# Computed Interface Notes for a Helical Minibinder Against a HigA Family Antidote Protein

## The starting complex

The target was an addiction module antidote protein of the HigA family, the antitoxin half of a bacterial toxin–antitoxin pair. The binder was an 86-residue helical minibinder. Every structure and every effect described here was computed by predicting the complex and judging its interface; nothing was measured.

Target sequence: MKKKLHPVHPGEVLWEEFLKPMGISQNRLAVNIGVPPRRINEIVLGKRGITADTALRLAKFFGASAEFWLGLQSQYDLDVTAEELGERLEQEVRAYANAV

Starting binder sequence: SDEEELAKLKELVESVKDVEEFEKVAEKAQELLEKFEKKGNSGRANEVFFLFIIFYYRFSEKMDPEDKKKMKELFNKILFLFLFLQ

Predicted complex (target, then binder):
């Protein structure tokens, strides 16, 4: 049985692995990293991606790297975009070695 | 090679049927994370971690509460190891 891999949004990681276990509210995080609470809420809900600005702020607050947060976002973007493209990537783009 | 080790991890991930096999995948992921970070190969370490985290989220949804708890403990170990190695 083949499973369809569901893309993992970095907001899910932020909520489930950082905020929830540490007992930190979304509002408290927003205050501590100097962003509007709506930004944190939208990230957690998967409606907003993590930008470099947010990644740097999260990294400073939690002690992880900005590259960790941006990596989660990059992987999510690739997974979603690959799913959306389907066969179009293969049909529309030729590898350099095969380009004429 | 590093590519062969990643491919083996992907095969292990796809074969997991229970929490004991998940534990073996976690042990392999930990081993590779430490190896690649020690070599300064952060790109490969990131690939290992992202493969493991996606697998964890998808596989754990199907498990009973007791197995989920054990899997969460193993996942937390790998997460904090990865963050420490950053």
């Amino acid at each position: 049985m083949k499973k369809k891999l569901h893309p993992v949004h970095p907001g899910e990681v932020l909520w489930e692995e950082f905020l929830k276990p540490m007992g930190i509210s979304q509002n408290r995080l927003a205050v501590n990293i100097g962003v509007p609470p709506r930004r944190i809420n939208e990230i957690v809900l998967g409606k907003r991606g993590i930008t470099a600005d947010t990644a740097l702020r999260l990294a400073k607050f939690f002690g992880a790297s900005a590259e960790f947060w941006l990596g989660l976002q990059s992987q999510y973007d690739l997974d979603v975009t690959a799913e959306e493209l389907g066969e179009r990537l293969e049909q529309e783009v030729r590898a350099y070695a095969n380009a004429v | 090679s590093d590519e062969e080790e990643l491919a083996k991890l992907k095969e292990l991930v796809e074969s997991v049927k229970d929490v004991e096999e998940f534990e073996k995948v976690a042990e392999k992921a930990q081993e590779l994370l430490e190896k690649f970070e020690k070599k300064g190969n952060s790109g490969r370490a990131n690939e290992v971690f992202f493969l493991f985290i996606i697998f964890y989220y998808r596989f754990s949804e199907k498990m009973d509460p007791e197995d989920k708890k054990k899997m969460k403990e193993l996942f937390n170990k790998i997460l904090f190891l990865f963050l420490f190695l950053q």

The starting binder lay against the target mainly through its helices 3 and 4. On helix 3, the binder's Phe49 and Phe50 covered target residues Phe68, Gly71 and Leu72, while Ile53 and Ile54 reached target Val13 and Val8. Further along, binder Tyr57 touched target Val8, Glu12 and Glu17 and hydrogen bonded to Glu17, and binder Arg58 sat on target Leu5 and His6. On helix 4, binder Lys72 formed a salt bridge with target Glu17, Phe75 and Leu79 lay against that same glutamate, and Phe82 and Leu83 covered target Phe68, with Leu83 also reaching Phe18. At the C-terminal end, binder Gln86 hydrogen bonded to target Ser65.

## Helices 3 and 4 around Phe68

The first design combined F59V, N76P and L79K. Phe59, on helix 3, had no lasting target contact; on helix 4, Asn76 only grazed target Glu17 and Leu79 lay against it. The binder with all three mutations was predicted to bind the target less avidly than the working design, which stayed as it was. The model gave no reliable placement for the new side chains. Proline tends to break helices, so N76P may have contributed, but the three effects cannot be separated.

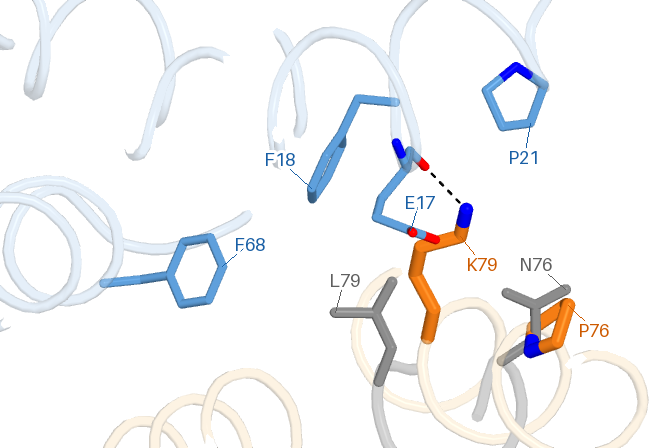
Close-up of L79K and N76P near target Glu17, Phe18, Pro21 and Phe68, with old side chains gray, new ones orange and target residues blue. Only one of the repeated predictions is pictured each time, with dashes for its possible hydrogen bonds; the text goes by what most predictions agree on, which may be fewer bonds.

The next design carried I53Y. Ile53, on helix 3, had rested on target Val13. The effect of I53Y on binding was predicted to be detrimental, and the mutation was not kept. Tyr53 had no trustworthy position in the model; a likely reason is that its larger, more polar side chain suited this greasy spot poorly.

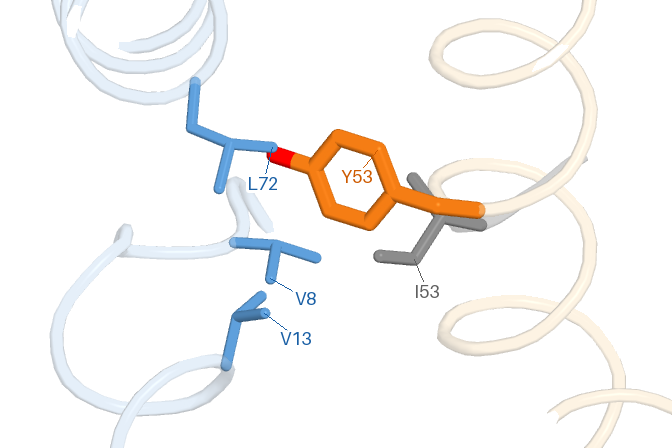
Close-up of I53Y near target Val8, Val13 and Leu72.

F50I came next. Phe50, on helix 3, had covered target Gly71 and Leu72. With F50I applied, binding was predicted to go up by a large margin, and the mutation became part of the working design. Ile50 kept both contacts and added target Phe68, which binder Asn46 and Ile53 now touched too. Binder Arg58 gained a salt bridge with target Asp79, while Gln86 lost its hydrogen bond to Ser65. The smaller isoleucine probably let the helix settle more closely.

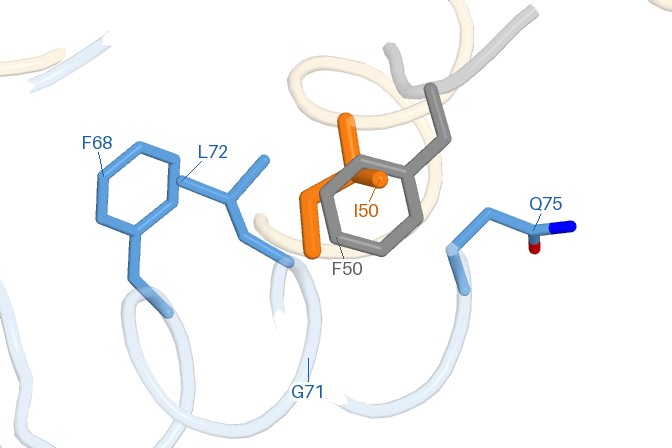
Close-up of F50I near target Phe68, Gly71, Leu72 and Gln75.

F52A changed a helix 3 residue with no lasting target contact. The binder with F52A was predicted to bind far less avidly than the working design, which was left unchanged. Ala52 also made no target contact, and the hydrogen bond from Gln86 to the backbone of Ser65 disappeared. Direct contacts do not explain so large an effect; Phe52 may have helped hold the binder's own helices together.

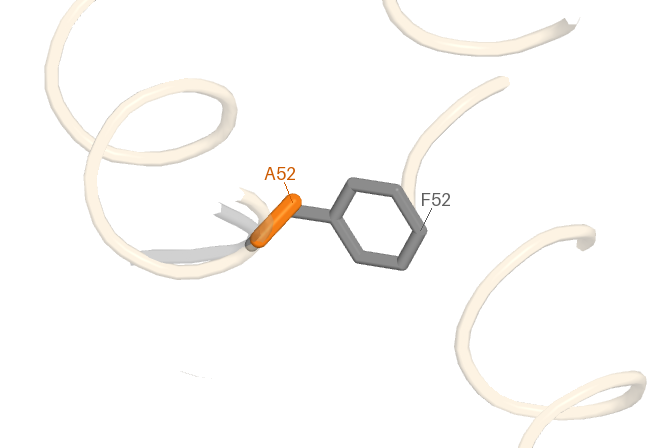
Close-up of F52A, with no target residue close enough to be drawn.

## The Leu5–His6 loop and the acidic helix

R58H altered the helix 3 residue facing the target's N-terminal loop. Arg58 had touched target Leu5, hydrogen bonded to the backbone of His6 and paired with Asp79. The effect of R58H on binding was predicted to be neutral, and arginine stayed in the working design. His58 kept the Leu5 contact and the backbone hydrogen bond and touched His6 as well, but lost the salt bridge. That charge pair apparently counted for little here.

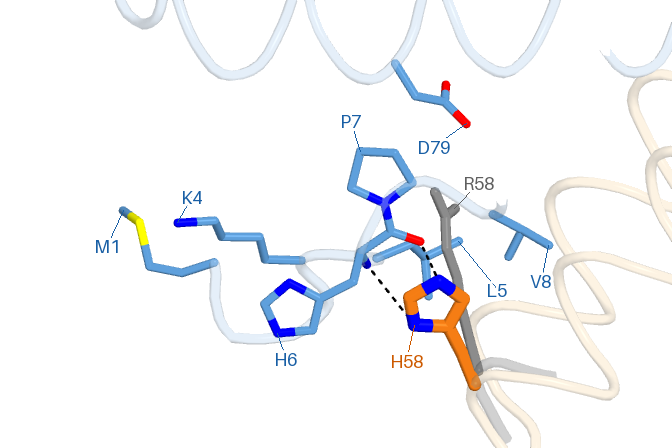
Close-up of R58H near target Met1, Lys4, Leu5, His6, Pro7, Val8 and Asp79.

F75P followed, on helix 4, where Phe75 had lain against target Glu17. With F75P applied, binding was predicted to go down steeply, and the mutation was dropped. Pro75 only skimmed Glu17. Elsewhere, the Lys72 salt bridge with Glu17, the Ile53 contact with Phe68 and the Gln86 hydrogen bond to Ser65 all vanished. Proline fits badly inside a helix, which may explain losses this widespread.

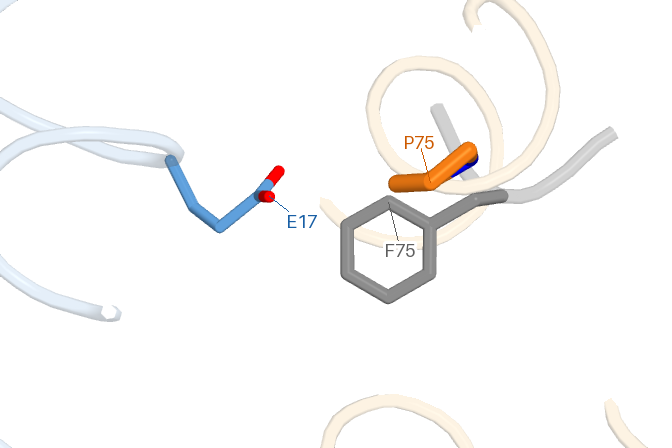
Close-up of F75P near target Glu17.

F59E placed a negative charge at helix 3 position 59, where phenylalanine had no lasting target contact. The binder with F59E was predicted to bind as avidly as the working design, which kept Phe59. Glu59 made no lasting contact either, though the salt bridge between binder Arg58 and target Asp79 was lost. A side chain that does not meet the target probably has little to lose there.

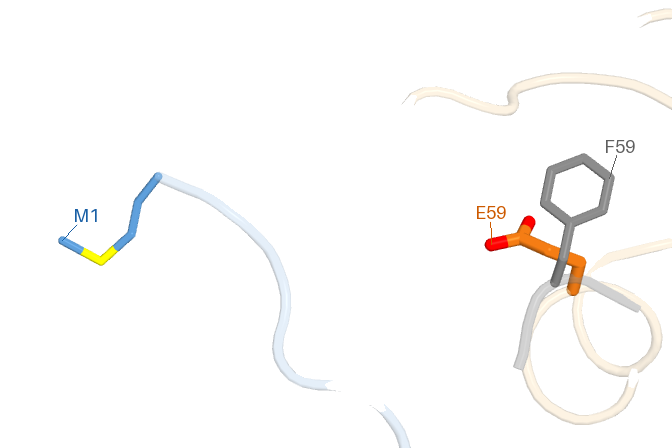
Close-up of F59E near target Met1.

The next design joined E14K, Y57R and R58H. Glu14, on helix 1, touched nothing on the target; Tyr57 met target Val8, Glu12 and Glu17, with a hydrogen bond to Glu17; Arg58 held Leu5, the His6 backbone and Asp79. The effect of the three together was predicted to be favorable, and all were carried forward. Arg57 formed salt bridges with target Glu12 and Glu17 while also touching Val8 and Glu16. His58 kept its backbone hydrogen bond to His6, and Lys14 still had no target contact. Positive charge facing acidic residues is a plausible cause. R58H alone had been neutral on this background, but E14K and Y57R were never separated.

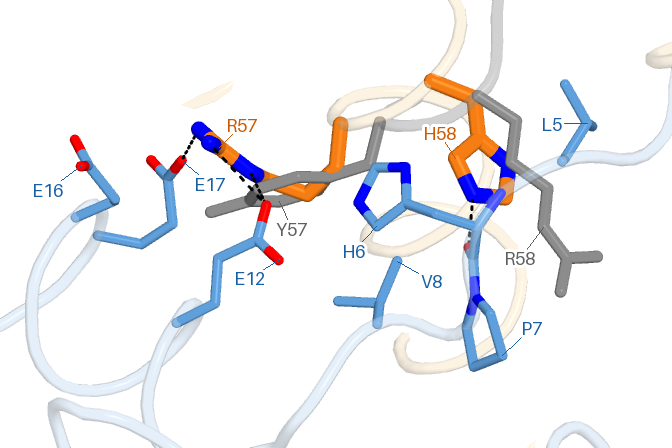
Close-up of Y57R and R58H near target Leu5, His6, Pro7, Val8, Glu12, Glu16 and Glu17.

I54L, Y56R and F80Y were then made together. On helix 3, Ile54 had rested on target Val8 and Gln75, and Tyr56 on Glu17; Phe80, on helix 4, had no lasting target contact. With all three applied, binding was predicted to fall sharply, so none was retained. Leu54 kept its neighbors and Arg56 even gained a salt bridge with Glu17, but Ile50 lost Gln75 and Gln86 lost Ser65. The new charge pair evidently did not make up for the rest, and the contacts do not show which mutation did the harm.

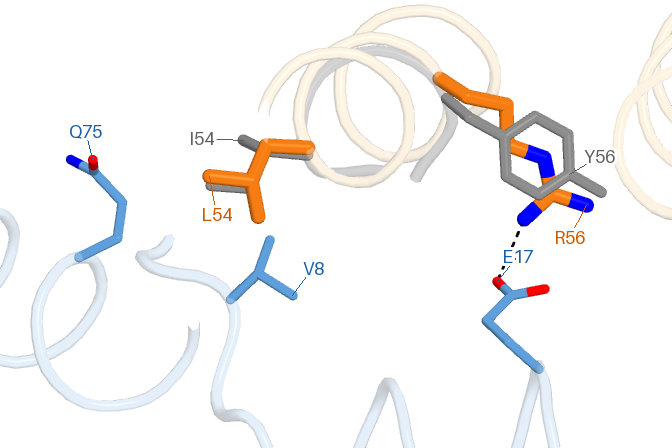
Close-up of I54L and Y56R near target Val8, Glu17 and Gln75.

H58L tested a greasy side chain against the target's N-terminal loop. His58 had touched Leu5 and Val8 and hydrogen bonded to the backbone of His6. The binder with H58L was predicted to bind less avidly than the working design, which kept histidine. Leu58 touched Leu5, His6 and Val8, but its side chain cannot hydrogen bond. Losing that bond may have played a part, though it need not be the whole cause.

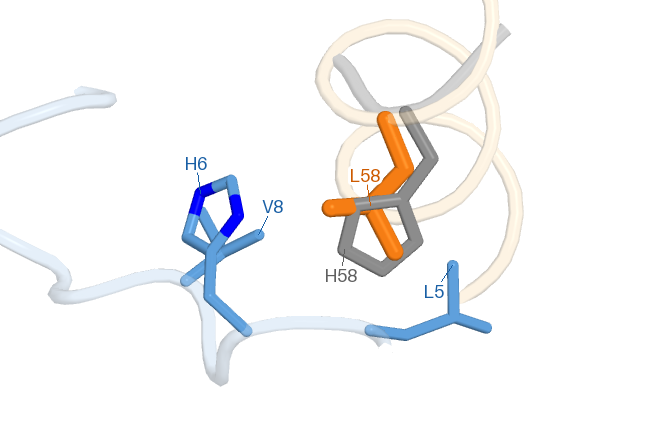
Close-up of H58L near target Leu5, His6 and Val8.

## Helix 4 from Phe18 to Phe68

F84K changed a helix 4 residue with no lasting target contact. The effect of F84K on binding was predicted to be neutral, and Phe84 remained in place. Lys84 did not meet the target either, which fits the lack of any clear change.

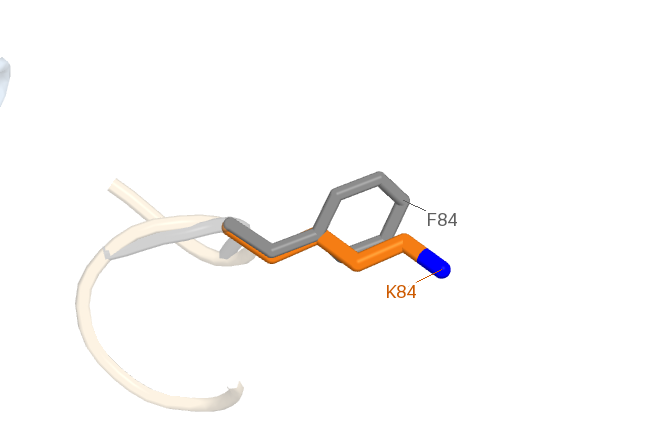
Close-up of F84K, with no target residue close enough to be drawn.

N46L, Y56R and L83I formed the next design. On helix 3, Asn46 had touched target Phe68 and Tyr56 had touched Glu17; on helix 4, Leu83 had covered Phe18 and Ala64. With the three applied, binding was predicted to drop heavily, and the working design did not change. The modelled complex was too uncertain to give contacts for the new residues, so neither a cause nor a culprit can be named.

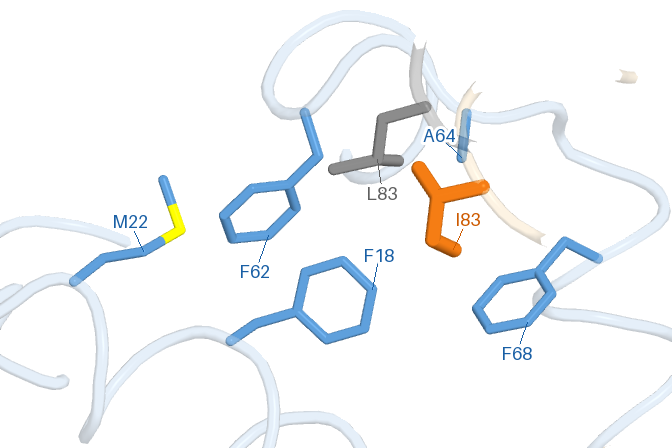
Close-up of L83I near target Phe18, Met22, Phe62, Ala64 and Phe68.

F82V trimmed a helix 4 side chain that had covered target Phe68. The binder with F82V was predicted to bind less avidly than the working design, and phenylalanine was kept. Val82 no longer reached the target. Asn46 gained a hydrogen bond to the backbone of Glu67 and Ile53 touched Glu17, but Ile50 lost Gln75 and Gln86 lost Ser65. Valine is smaller and not aromatic, so it probably left Phe68 less well covered.

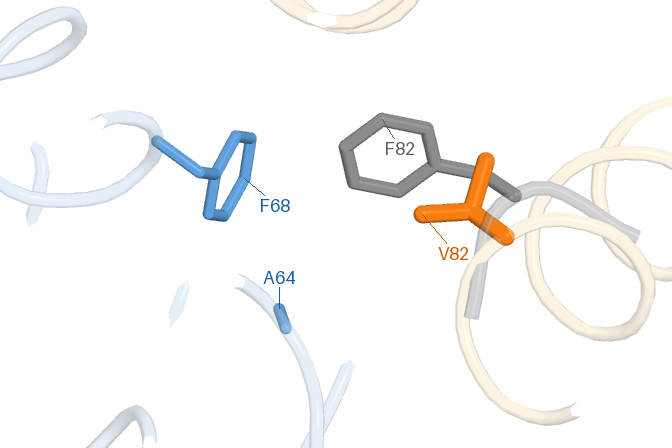
Close-up of F82V near target Ala64 and Phe68.

I54A, R57A and F82Q came as a set. Ile54 had rested on target Val8 and Gln75, Arg57 had paired with Glu12 and Glu17, and Phe82 had covered Phe68. The effect of the set on binding was predicted to be strongly detrimental, and it was discarded. No dependable contacts could be read for the new residues. The set removed greasy bulk and a positive charge at once, a likely reason for the fall, though the shares are unknown.

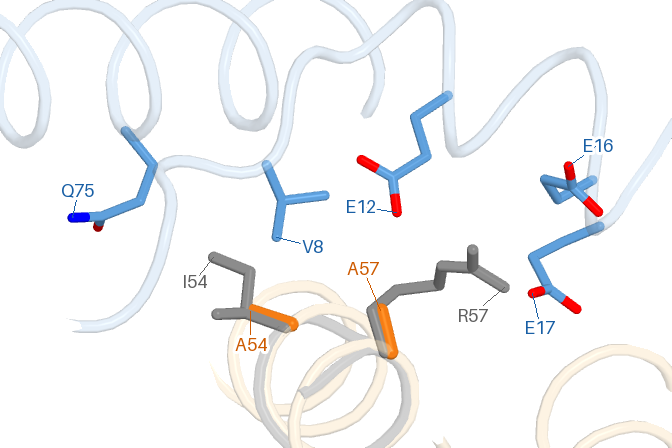
Close-up of R57A and I54A, with the variant laid onto the earlier design's pose, near target Val8, Glu12, Glu16, Glu17 and Gln75.

F75Y returned to helix 4, where Phe75 lay against target Glu17. With F75Y applied, binding was predicted to go down by a large margin, and Phe75 stayed. Tyr75 still touched Glu17, so the listed contacts do not account for the result. The added hydroxyl may have been poorly tolerated, but that is only a guess.

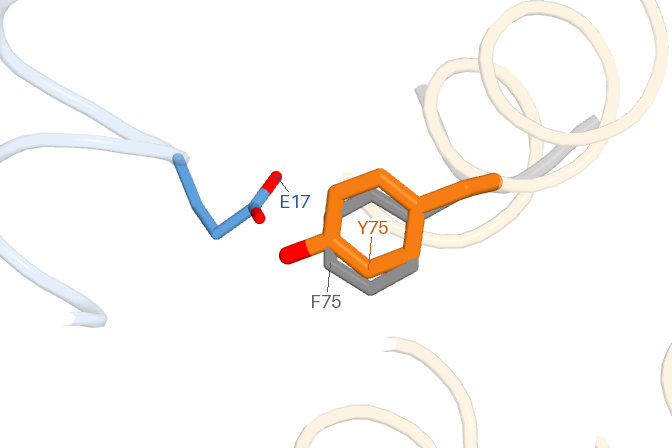
Close-up of F75Y near target Glu17.

N46I, I50F and H58G were made together on helix 3. Asn46 had touched target Phe68; Ile50 had covered Phe68, Gly71, Leu72 and Gln75; His58 had held Leu5, Val8 and the His6 backbone. The binder with this trio was predicted to bind far less avidly than the working design, which was not altered. The new residues had no reliable placement. Glycine offers no side chain to contact the loop and loosens helices, one possible factor among three.

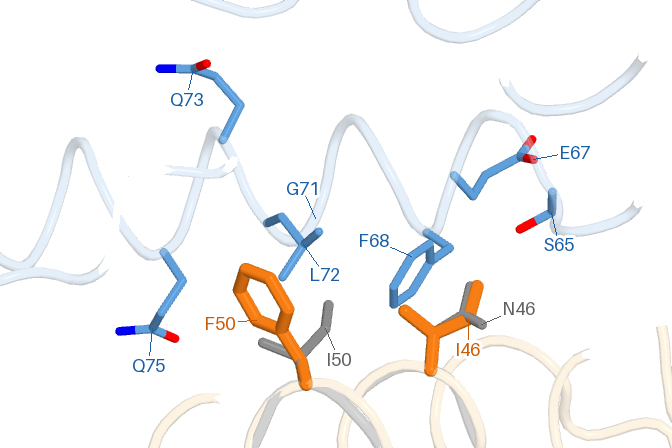
Close-up of I50F and N46I, with the variant laid onto the earlier design's pose, near target Ser65, Glu67, Phe68, Gly71, Leu72, Gln73 and Gln75.

L79V shortened a helix 4 side chain that had rested on target Phe18. The effect of L79V on binding was predicted to be detrimental, and leucine was kept. Val79 still touched Phe18, but Ile50 lost Gln75, and Gln86 exchanged its hydrogen bonds to Ser65 for a contact with Gly63. The smaller valine may have filled this spot less fully.

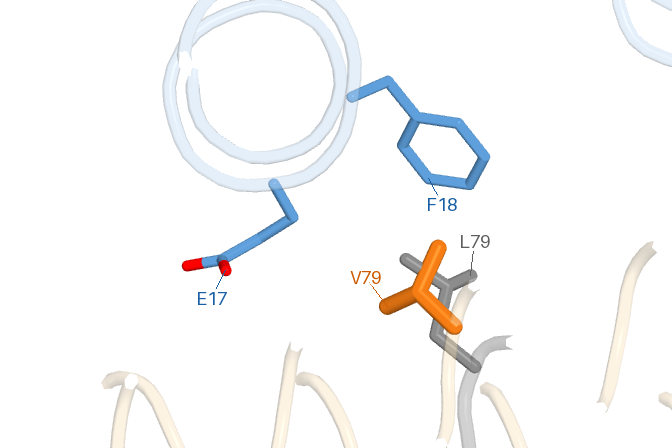
Close-up of L79V near target Glu17 and Phe18.

## Helix 3 opposite Phe68 and His6

F49M replaced one of the helix 3 aromatics covering target Phe68. With F49M applied, binding was predicted to go up, and methionine entered the working design. Met49 still covered Phe68, and Leu79 regained contact with Glu17. Against that, binder Lys62 came near the like-charged target Lys3, and Gln86 lost its hydrogen bond to Ser65. Methionine's flexible side chain may have fitted against the ring more easily.

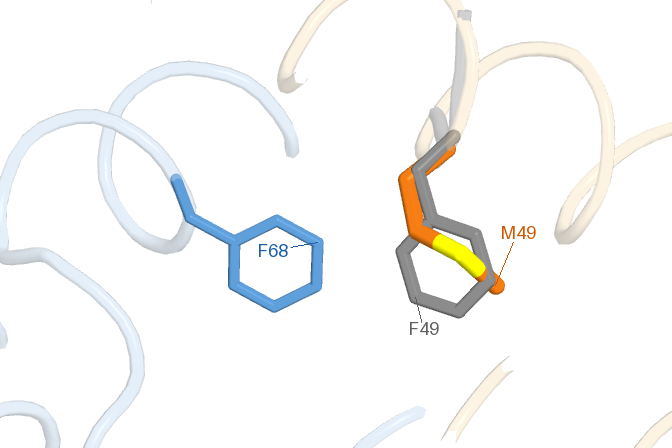
Close-up of F49M near target Phe68.

H58V put a small, greasy side chain at position 58, where His58 had touched target Leu5 and Val8 and hydrogen bonded to the His6 backbone. The binder with H58V was predicted to bind as avidly as the working design, and histidine stayed. Val58 touched Leu5 and His6 without that hydrogen bond, while Ile54 reached Leu5 and binder Glu61 formed a new hydrogen bond to His6. The new bond may have compensated for the old one, so losing the histidine's bond cannot by itself explain the leucine result.

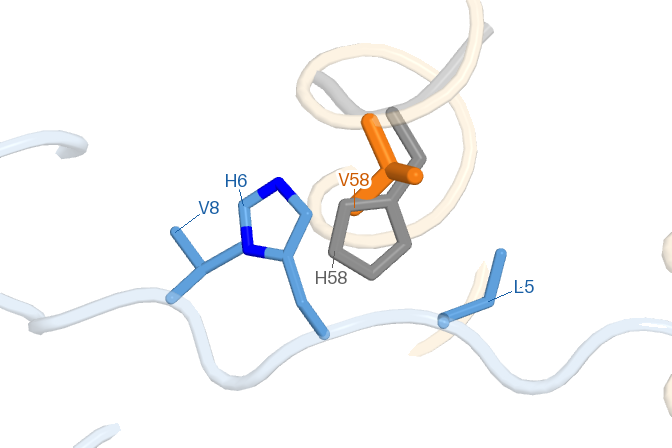
Close-up of H58V near target Leu5, His6 and Val8.

## The final complex

The best design overall was the one carrying E14K, F49M, F50I, Y57R and R58H. It was predicted to bind far more strongly than the starting binder, through a confidently modelled interface.

Final binder sequence: SDEEELAKLKELVKSVKDVEEFEKVAEKAQELLEKFEKKGNSGRANEVMILFIIFYRHFSEKMDPEDKKKMKELFNKILFLFLFLQ

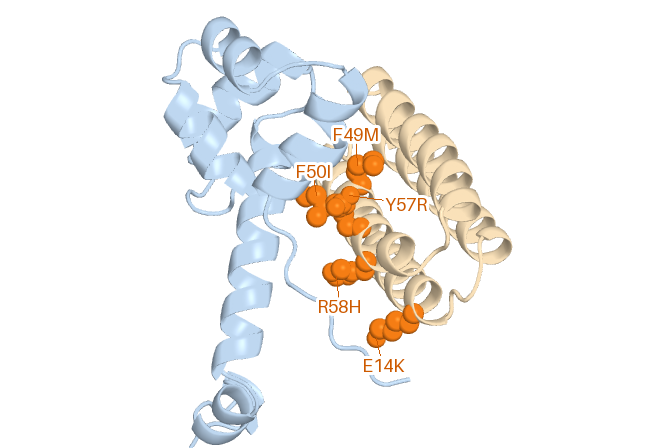
The whole final complex, with the target pale blue, the binder pale orange and the side chains that differ from the start shown as orange spheres.

## What this target wants from a binder

The predictions favored a greasy surface over target Phe68, Gly71 and Leu72, shaped with care. On binder helix 3, isoleucine was preferred to phenylalanine at position 50 and methionine to phenylalanine at 49, while Ile53 should not become tyrosine. More aromatic bulk was therefore not always better. Yet Phe82 on helix 4 was worth keeping, since valine there lost its hold on Phe68.

Beside that patch, the target's Glu12, Glu16 and Glu17 appeared to welcome positive charge. Arginine at binder position 57 is the best-supported choice, although its gain was never separated from E14K. Charge alone was no guarantee: Y56R appeared only in combinations predicted to do much worse, once despite a salt bridge with Glu17.

Facing Leu5 and His6, position 58 was forgiving. Arginine and histidine were interchangeable in the direct comparison, as were histidine and valine, whereas leucine was predicted to be worse. Glycine was tried only alongside other changes.

Helix 4 called for phenylalanine at 75, where both proline and tyrosine were predicted to be very costly, and for leucine rather than valine at 79. Proline within the helices is best avoided.

Contact with the target was not the only guide. Phe52 touched nothing there, yet replacing it with alanine was predicted to be severely harmful, while F59E and F84K were neutral. The hydrogen bond from Gln86 to Ser65 disappeared in better and worse designs alike, so it is a poor signal to design around. Positions 46, 54 and 83 were changed only in combinations, and their individual preferences remain open.